Interviewer: The target is a DUF2577 family protein from Eubacteriales.

Target sequence: MNIEQTQEATSLKQLFQQMVPEAVEVLRGTVISASPLKIQVENDDKLVLTQNIICLPRHLSTYTTTIDIQLGKGTINSVTRSGQGTHPHGNSGEHGGHTAGDGAHDHPDTEGAHVHNVATFNIYGAAMTVYNGLKAGEKVFILSFNHGKKYYILDREA

Starting binder: SRVELDVVRRFASGHVLRLRFTVDEETGERVGRLYDEHGEEIIEMDEASARGLARVLRRLAARRFN

Folding the sequences together gives this model.
């Protein structure tokens, strides 16, 4: 009887404690390696976080997104490749300008760099890959949660 | 519920962290929640943790202006 009441009270206390929002701490760490991801927690020599307990947000990874670019005035510096589709131009344009006395020579197989002055420069719906993964030596802010069993990476420190 | 803290950190990548601290007006429950840019809850936390995190998020934003 007293044992059952004690067990019930302990069980209710445990349920209440599980319903209380947990303490979450902000920690600092240093990235030891990027692949596999490992982070050394500052001021805890024995705590190294591994990928299985790290929640890494998309913005701290390599990801693909879609962008629109709308520029007023600018210059476009581009390189045109030979072997293009249907418009005619010869590869011989890449060989011009040599004077008498030149022997056998090689040219880059490119149309060459050119610059455009533009009133506007607009690209819509372009795919862009962002290489923003963490690198060894970088410092990060970390949230420790789930009673120290999980860690969320907030952002690079600097 | 009443929102007592609402701190948003936006990154150039379009990533967003949003920290909200709310008080349930009927139960008095006080909970901090961190959300991603999709509105998905990442972490639930107590008041002290939410206030501490708010300070860090504001510091990160301020450093970008320097």
């Amino acid at each position: 009887m007293n044992i059952e009441q004690t067990q019930e009270a302990t069980s209710l206390k445990q349920l209440f404690q599980q319903m209380v929002p947990e303490a979450v701490e902000v920690l600092r760490g240093t990235v030891i390696s990027a692949s596999p991801l490992k982070i050394q927690v500052e001021n805890d020599d024995k705590l190294v976080l591994t990928q299985n307990i790290i929640c890494l947000p998309r913005h701290l990874s390599t990801y693909t997104t879609t962008i629109d670019i709308q520029l007023g005035k600018g210059t476009i510096n581009s390189v045109t490749r030979s072997g293009q589709g249907t418009h005619p131009h010869g590869n011989s344009g890449e060989h011009g300008g040599h004077t008498a006395g030149d022997g056998a020579h090689d040219h880059p197989d490119t149309e060459g760099a050119h610059v455009h002055n533009v009133a506007t420069f607009n690209i819509y719906g372009a795919a862009m890959t962002v290489y923003n993964g963490l690198k060894a030596g970088e410092k990060v802010f970390i949230l420790s949660f789930n009673h120290g069993k999980k860690y969320y990476i907030l952002d690079r420190e600097a | 519920s009443r929102v007592e803290l609402d701190v948003v950190r936006r990154f150039a990548s379009g990533h967003v962290l949003r920290l909200r601290f709310t008080v349930d007006e009927e139960t008095g429950e006080r909970v901090g929640r961190l959300y991603d840019e999709h509105g998905e809850e990442i972490i639930e936390m107590d008041e002290a943790s939410a206030r501490g995190l708010a300070r860090v998020l504001r510091r990160l934003a301020a450093r970008r202006f320097n």

Every structure and change in binding here is predicted, not measured.

Would you be able to tell me whether S49A in the binder damages the interface?

Designer: Yes, predicted binding suffers badly. S49, on the binder's helix, rests against target V24 and hydrogen-bonds to its backbone. Alanine lacks the hydroxyl, and the model finds no reliable complex, suggesting that this bond anchors the helix. The starting design remains the running best.

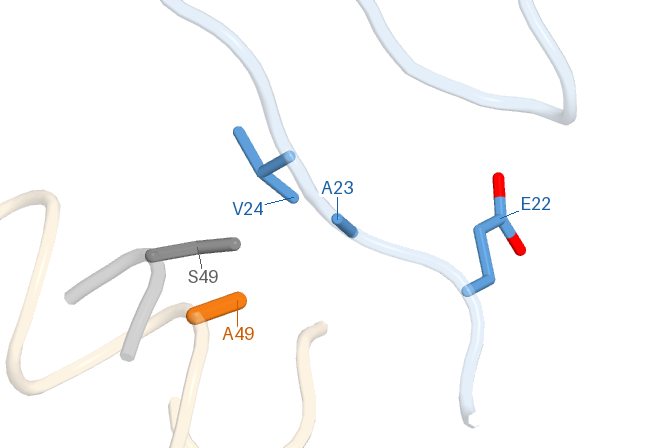
S49A near target E22, A23 and V24, with the old side chain gray, the new one orange and target residues blue. Here and below, any dashes link polar atoms that lie close in one sampled model; the discussion ignores those that don't recur across predictions.

Interviewer: Were the binder to carry L34K, how would it fare against the running best?

Designer: Likely worse. L34, on the third strand, only grazes target L143, yet with lysine the binder's placement becomes uncertain. A charge may be unwelcome beside that hydrophobic residue, so leucine stays.

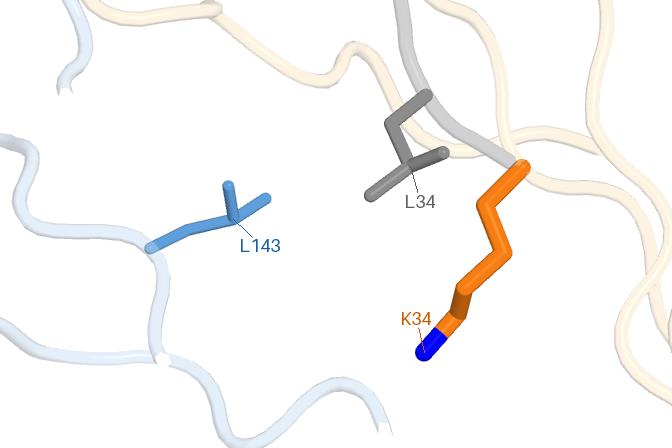
L34K, laid onto the earlier pose, near target L143.

Interviewer: Consider L53T, R59Y and R63Q together. Do they raise, lower or preserve binding?

Designer: They raise predicted binding greatly. On the helix, L53 lies against target L143 and L154, while the smaller threonine keeps only L143. Binder R59 sits near target R28, a like charge; tyrosine removes that likely repulsion and leans on target F141. In the following loop, R63 hydrogen-bonds to the backbone of target E157, whereas glutamine nestles against E157 and A158 and bonds to the A158 backbone. Binder S13 also picks up target R58 and Y63. No single replacement can claim the credit, and all three enter the running best.

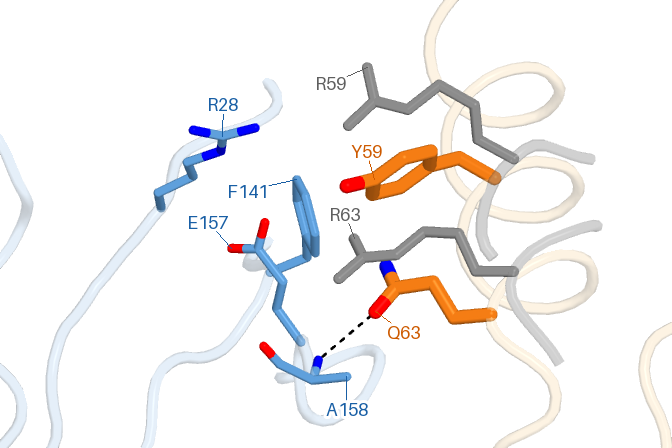
R63Q and R59Y with target R28, F141, E157 and A158.

Interviewer: Do R9Y, M45I and Q63N damage the interface?

Designer: Yes, binding likely suffers severely, and no dependable complex emerges. Tyrosine cannot keep the salt bridge from binder R9, on the first strand, to target D155. Branched isoleucine may fit target V24 less well than the fourth strand's flexible M45, and asparagine may be too short for Q63's bond to target A158. Any could be responsible, and none is kept.

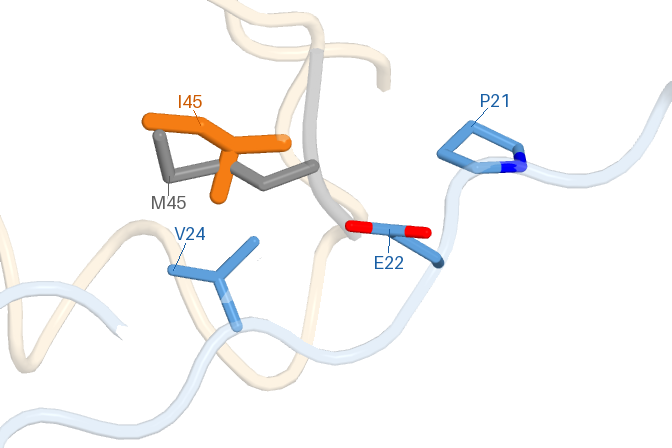
M45I, laid onto the earlier pose, near target P21, E22 and V24.

Interviewer: How would F11L fare against the running best?

Designer: Likely far better. On the first strand, F11 touches target H59 and D155; leucine keeps only D155. Its neighbours rearrange: binder A12 and S13 gain backbone hydrogen bonds to D155, and S13 meets target L60 while leaving target R58 and Y63. The R9 salt bridge also goes. I infer that the smaller side chain lets this loop settle around D155. F11L joins the running best.

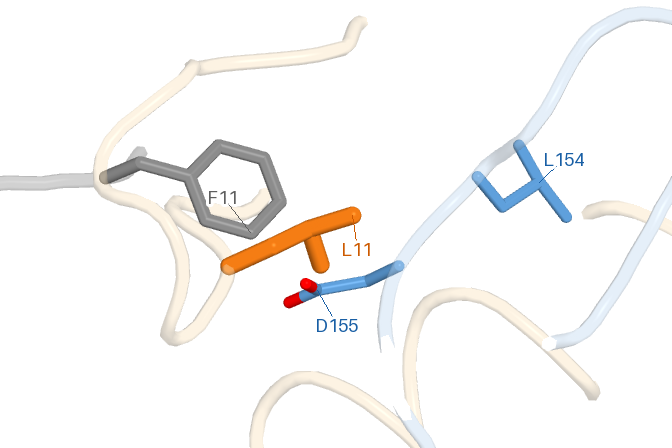
F11L near target L154 and D155, with the old binder laid onto the new pose.

Interviewer: Consider L34R. Does it raise, lower or preserve binding?

Designer: It lowers predicted binding sharply, leaving no convincing arrangement. Arginine, like lysine, puts a long, charged side chain where leucine skims target L143. Both results suggest that positive charge suits neither this surface nor, perhaps, the binder's own packing. Leucine stays.

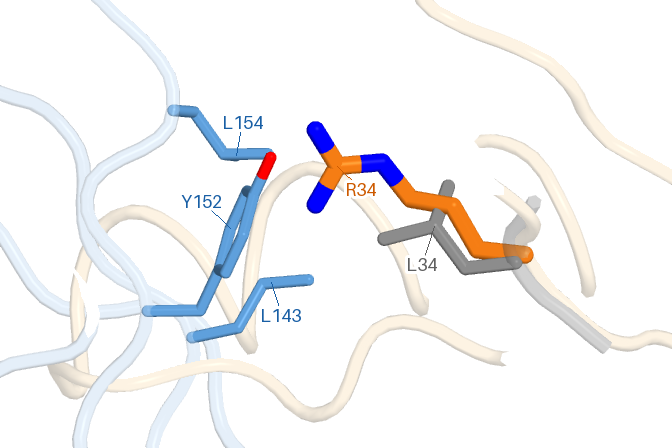
L34R, laid onto the earlier pose, near target L143, Y152 and L154.

Interviewer: Would A12S, E37G and D46E harm the interface?

Designer: Yes, binding likely suffers greatly. All three sit in binder loops. Position 12 loses its backbone bond to target D155, and position 37 its faint touch on target H59. E46 keeps the aspartate's contacts with target P21 and E22, including the backbone bond, and adds A23. Elsewhere, binder L34 gains target Y152, but S13 lets go of target L60 and its backbone bond to D155, and H15 leaves target P57. The loosening around D155 may be the cause, though the replacements cannot be separated. All are dropped.

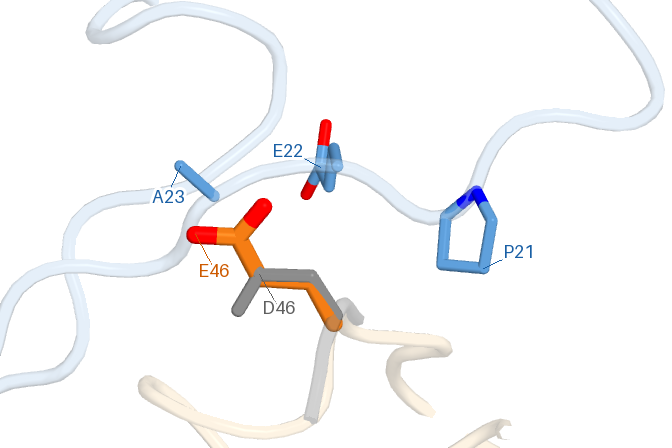
D46E with target P21, E22 and A23.

Interviewer: Were the binder to carry E44K, S49P and Y59E, how would it fare?

Designer: Likely far worse, with no settled binding position. Binder E44, on the fourth strand, just brushes target E22 and V24. Proline removes S49's hydroxyl, as alanine does, and may distort the helix. Glutamate replaces Y59, which by now touches target F141 and hydrogen-bonds to target E157, so it could set two acids side by side. The blame is unresolved, and the running best stands.

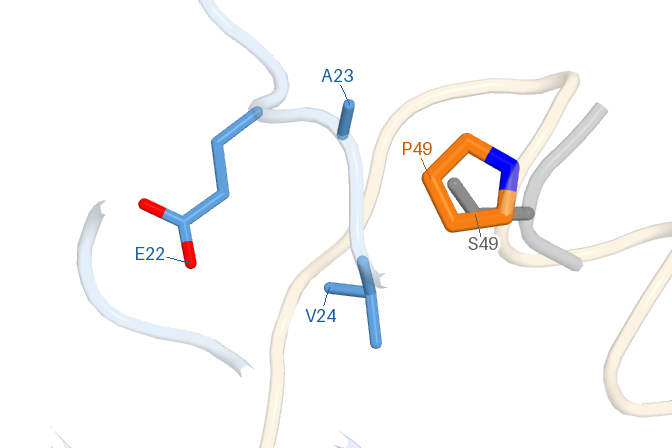
S49P, laid onto the earlier pose, near target E22, A23 and V24.

Interviewer: Consider D46R alone. What does it do to binding?

Designer: It lowers it steeply in the prediction, and the complex becomes uncertain. Binder D46 lies against target P21 and E22, bonding to E22 backbone to backbone. Arginine might seem a good partner for that glutamate, but the bond depends on the loop's shape, which an acidic residue may support better. Aspartate stays.

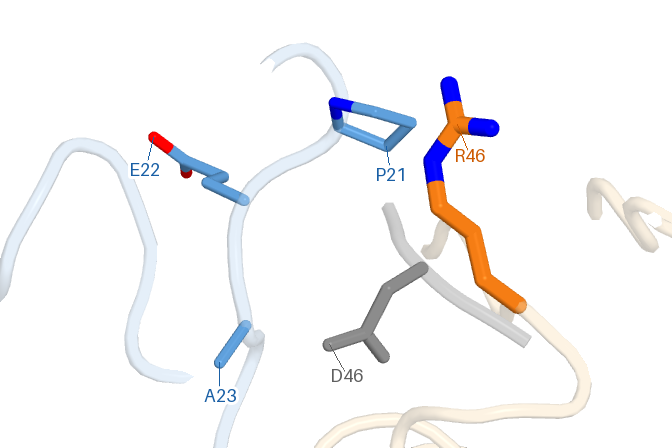
D46R, laid onto the earlier pose, near target P21, E22 and A23.

Interviewer: Can you tell me whether A12E, E44P and R64K damage the interface?

Designer: Yes, predicted binding falls heavily, without a trustworthy complex. Glutamate brings negative charge to where binder A12's backbone bonds to target D155. Proline could disrupt the strand at position 44, while lysine is a mild change for R64, a loop residue hardly reaching target A158. The first two look more suspect, but this round cannot isolate either. None is carried forward.

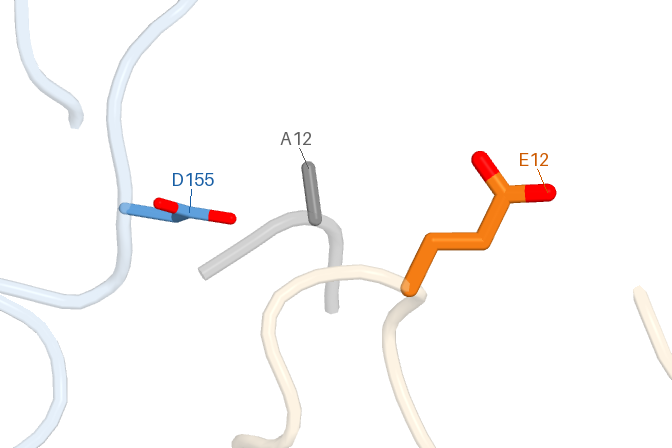
A12E, laid onto the earlier pose, near target D155.

Interviewer: How would H15K, I43A and G52T compare with the running best?

Designer: Likely far worse; the model cannot place the binder with confidence. H15, on the second strand, rests on target P57 and H59 and bonds to the target L154 backbone, a fit lysine may not reproduce. I43, on the fourth strand, covers target L143, F145 and Y152, a lot of surface for alanine. Threonine adds bulk where the helix's G52 passes target V26. All three are discarded.

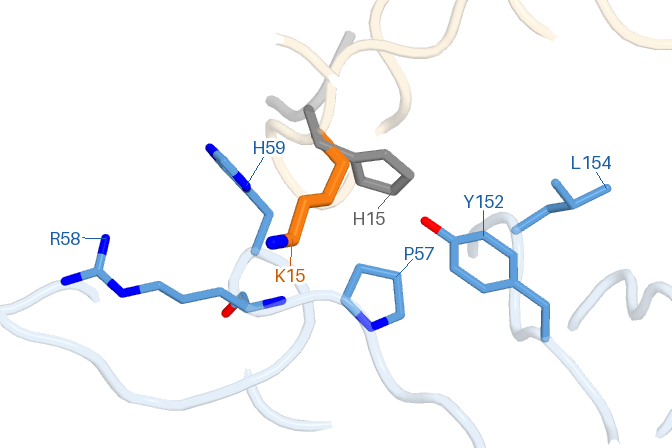
H15K, laid onto the earlier pose, near target P57, R58, H59, Y152 and L154.

Interviewer: Consider I43T. Does it raise, lower or preserve binding?

Designer: It lowers predicted binding greatly, and no clear complex forms. Threonine is branched like isoleucine, but smaller and polar. Together with the alanine round, this suggests that target L143, F145 and Y152 need a substantial hydrophobic partner. Isoleucine stays.

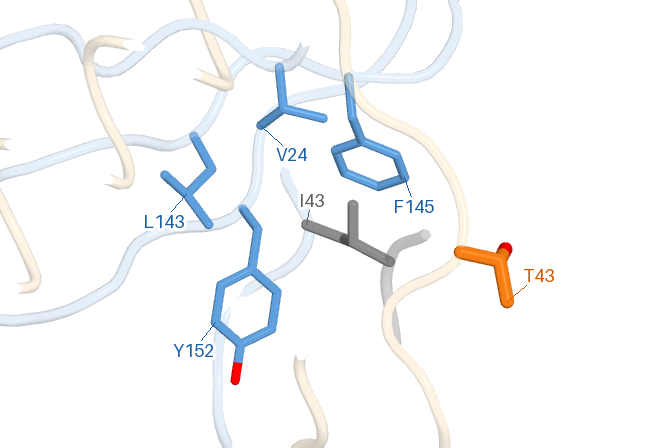
I43T, laid onto the earlier pose, near target V24, L143, F145 and Y152.

Interviewer: Do T27I, E37K and E44L damage the interface?

Designer: Yes, binding likely suffers badly, and the binder's position is left in doubt. The original residues make only glancing contacts: T27, in a loop, with target Q17, E37 with target H59, and E44 with target E22 and V24. Those contacts don't explain so large a loss. The running best is unchanged.

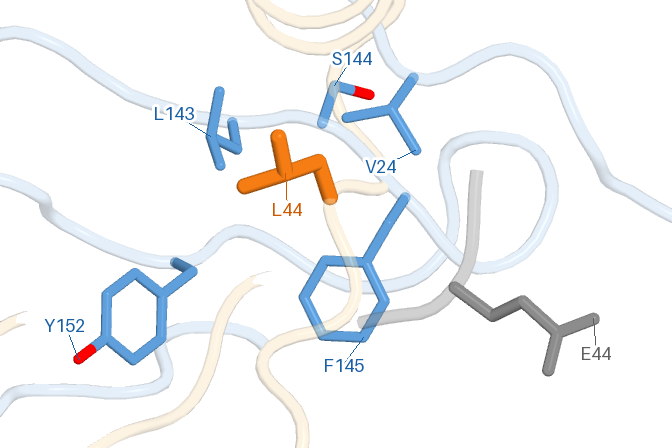
E44L, laid onto the earlier pose, near target V24, L143, S144, F145 and Y152.

Interviewer: Were the binder to carry V31E, how would it fare?

Designer: Likely far worse, again without a reliable placement. V31, on the third strand, sits against the nonpolar ring of target P21. Glutamate probably pays a price for leaving water there, with no charged partner in return. Valine stays.

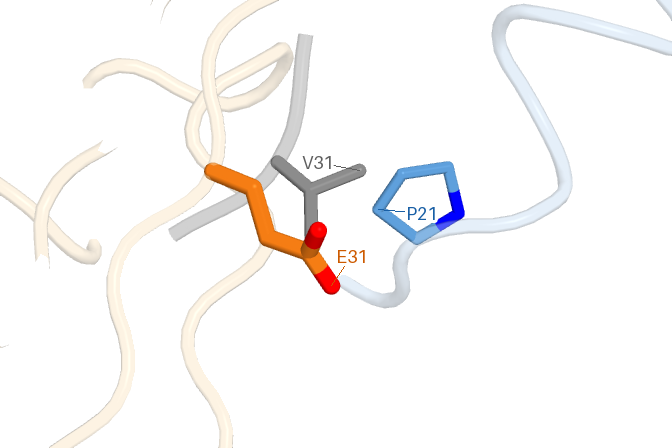
V31E, laid onto the earlier pose, near target P21.

Interviewer: Consider R9Y, H15K and Q63R. Which way does binding go?

Designer: Far down in the prediction, with no well-defined complex. Binder R9 no longer has a lasting target contact, so no salt bridge is at stake. Lysine again displaces H15 from its place by target P57, H59 and L154, and arginine replaces Q63, which now bonds to the backbones of target R156 and A158. Losing either fit could matter, but neither is tested alone. None is kept.

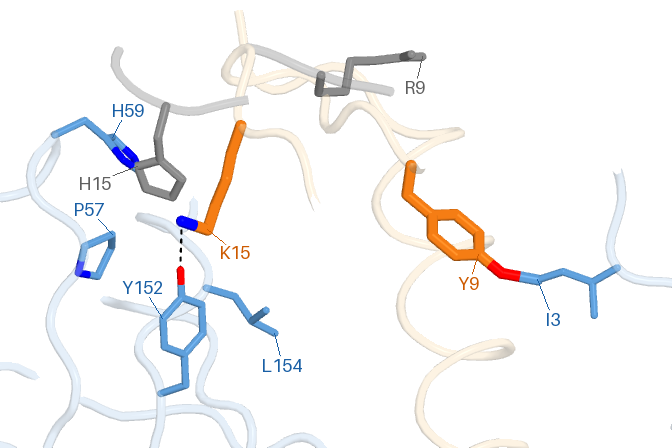
H15K and R9Y with target I3, P57, H59, Y152 and L154.

Interviewer: Would F65L damage the interface?

Designer: No, binding likely holds at about the same level. F65, in the binder's tail, touches target A158, whereas leucine makes no persistent contact. That peripheral touch seems to contribute little. With no gain, the running best keeps phenylalanine.

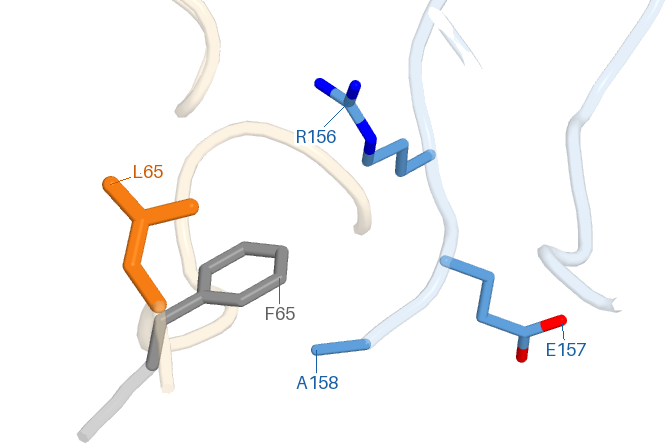
F65L near target R156, E157 and A158.

Interviewer: Which design comes out best overall?

Designer: The one carrying F11L, L53T, R59Y and R63Q. It is predicted to bind far better than the start, with a confidently modelled interface.

Its sequence: SRVELDVVRRLASGHVLRLRFTVDEETGERVGRLYDEHGEEIIEMDEASARGTARVLRYLAAQRFN

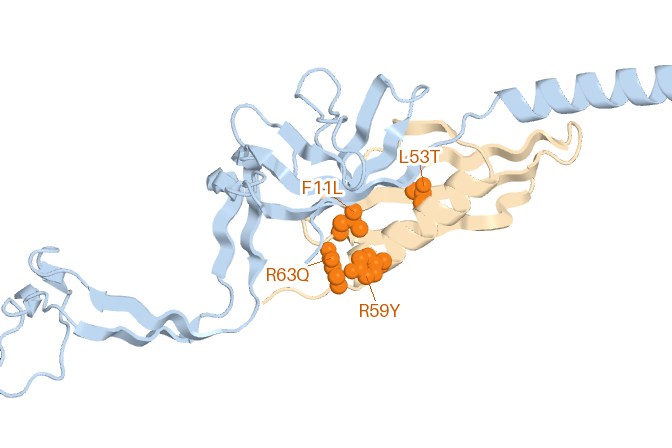
The whole final complex, with the target pale blue, the binder pale orange and side chains that differ from the start as orange spheres.

Interviewer: What does this target want from a binder?

Designer: The predictions favor hydrophobic side chains at binder I43, against target L143, F145 and Y152, at V31, against target P21, and at L34. They favor serine at 49 for the target V24 backbone, and aspartate at 46 beside target E22. Leucine suits position 11 better than phenylalanine, apparently letting binder A12 and S13 bond to target D155, with H15 alongside. T53, Y59 and Q63 are favored as a set, facing target L143, F141 and the E157 to A158 end.

They argue against charge at binder positions 31 and 34, arginine at 46, a small or polar residue at 43, and losing the hydroxyl at 49. Light contact does not make a position safe to change: F65 tolerates leucine, but replacing L34 with lysine or arginine costs predicted binding.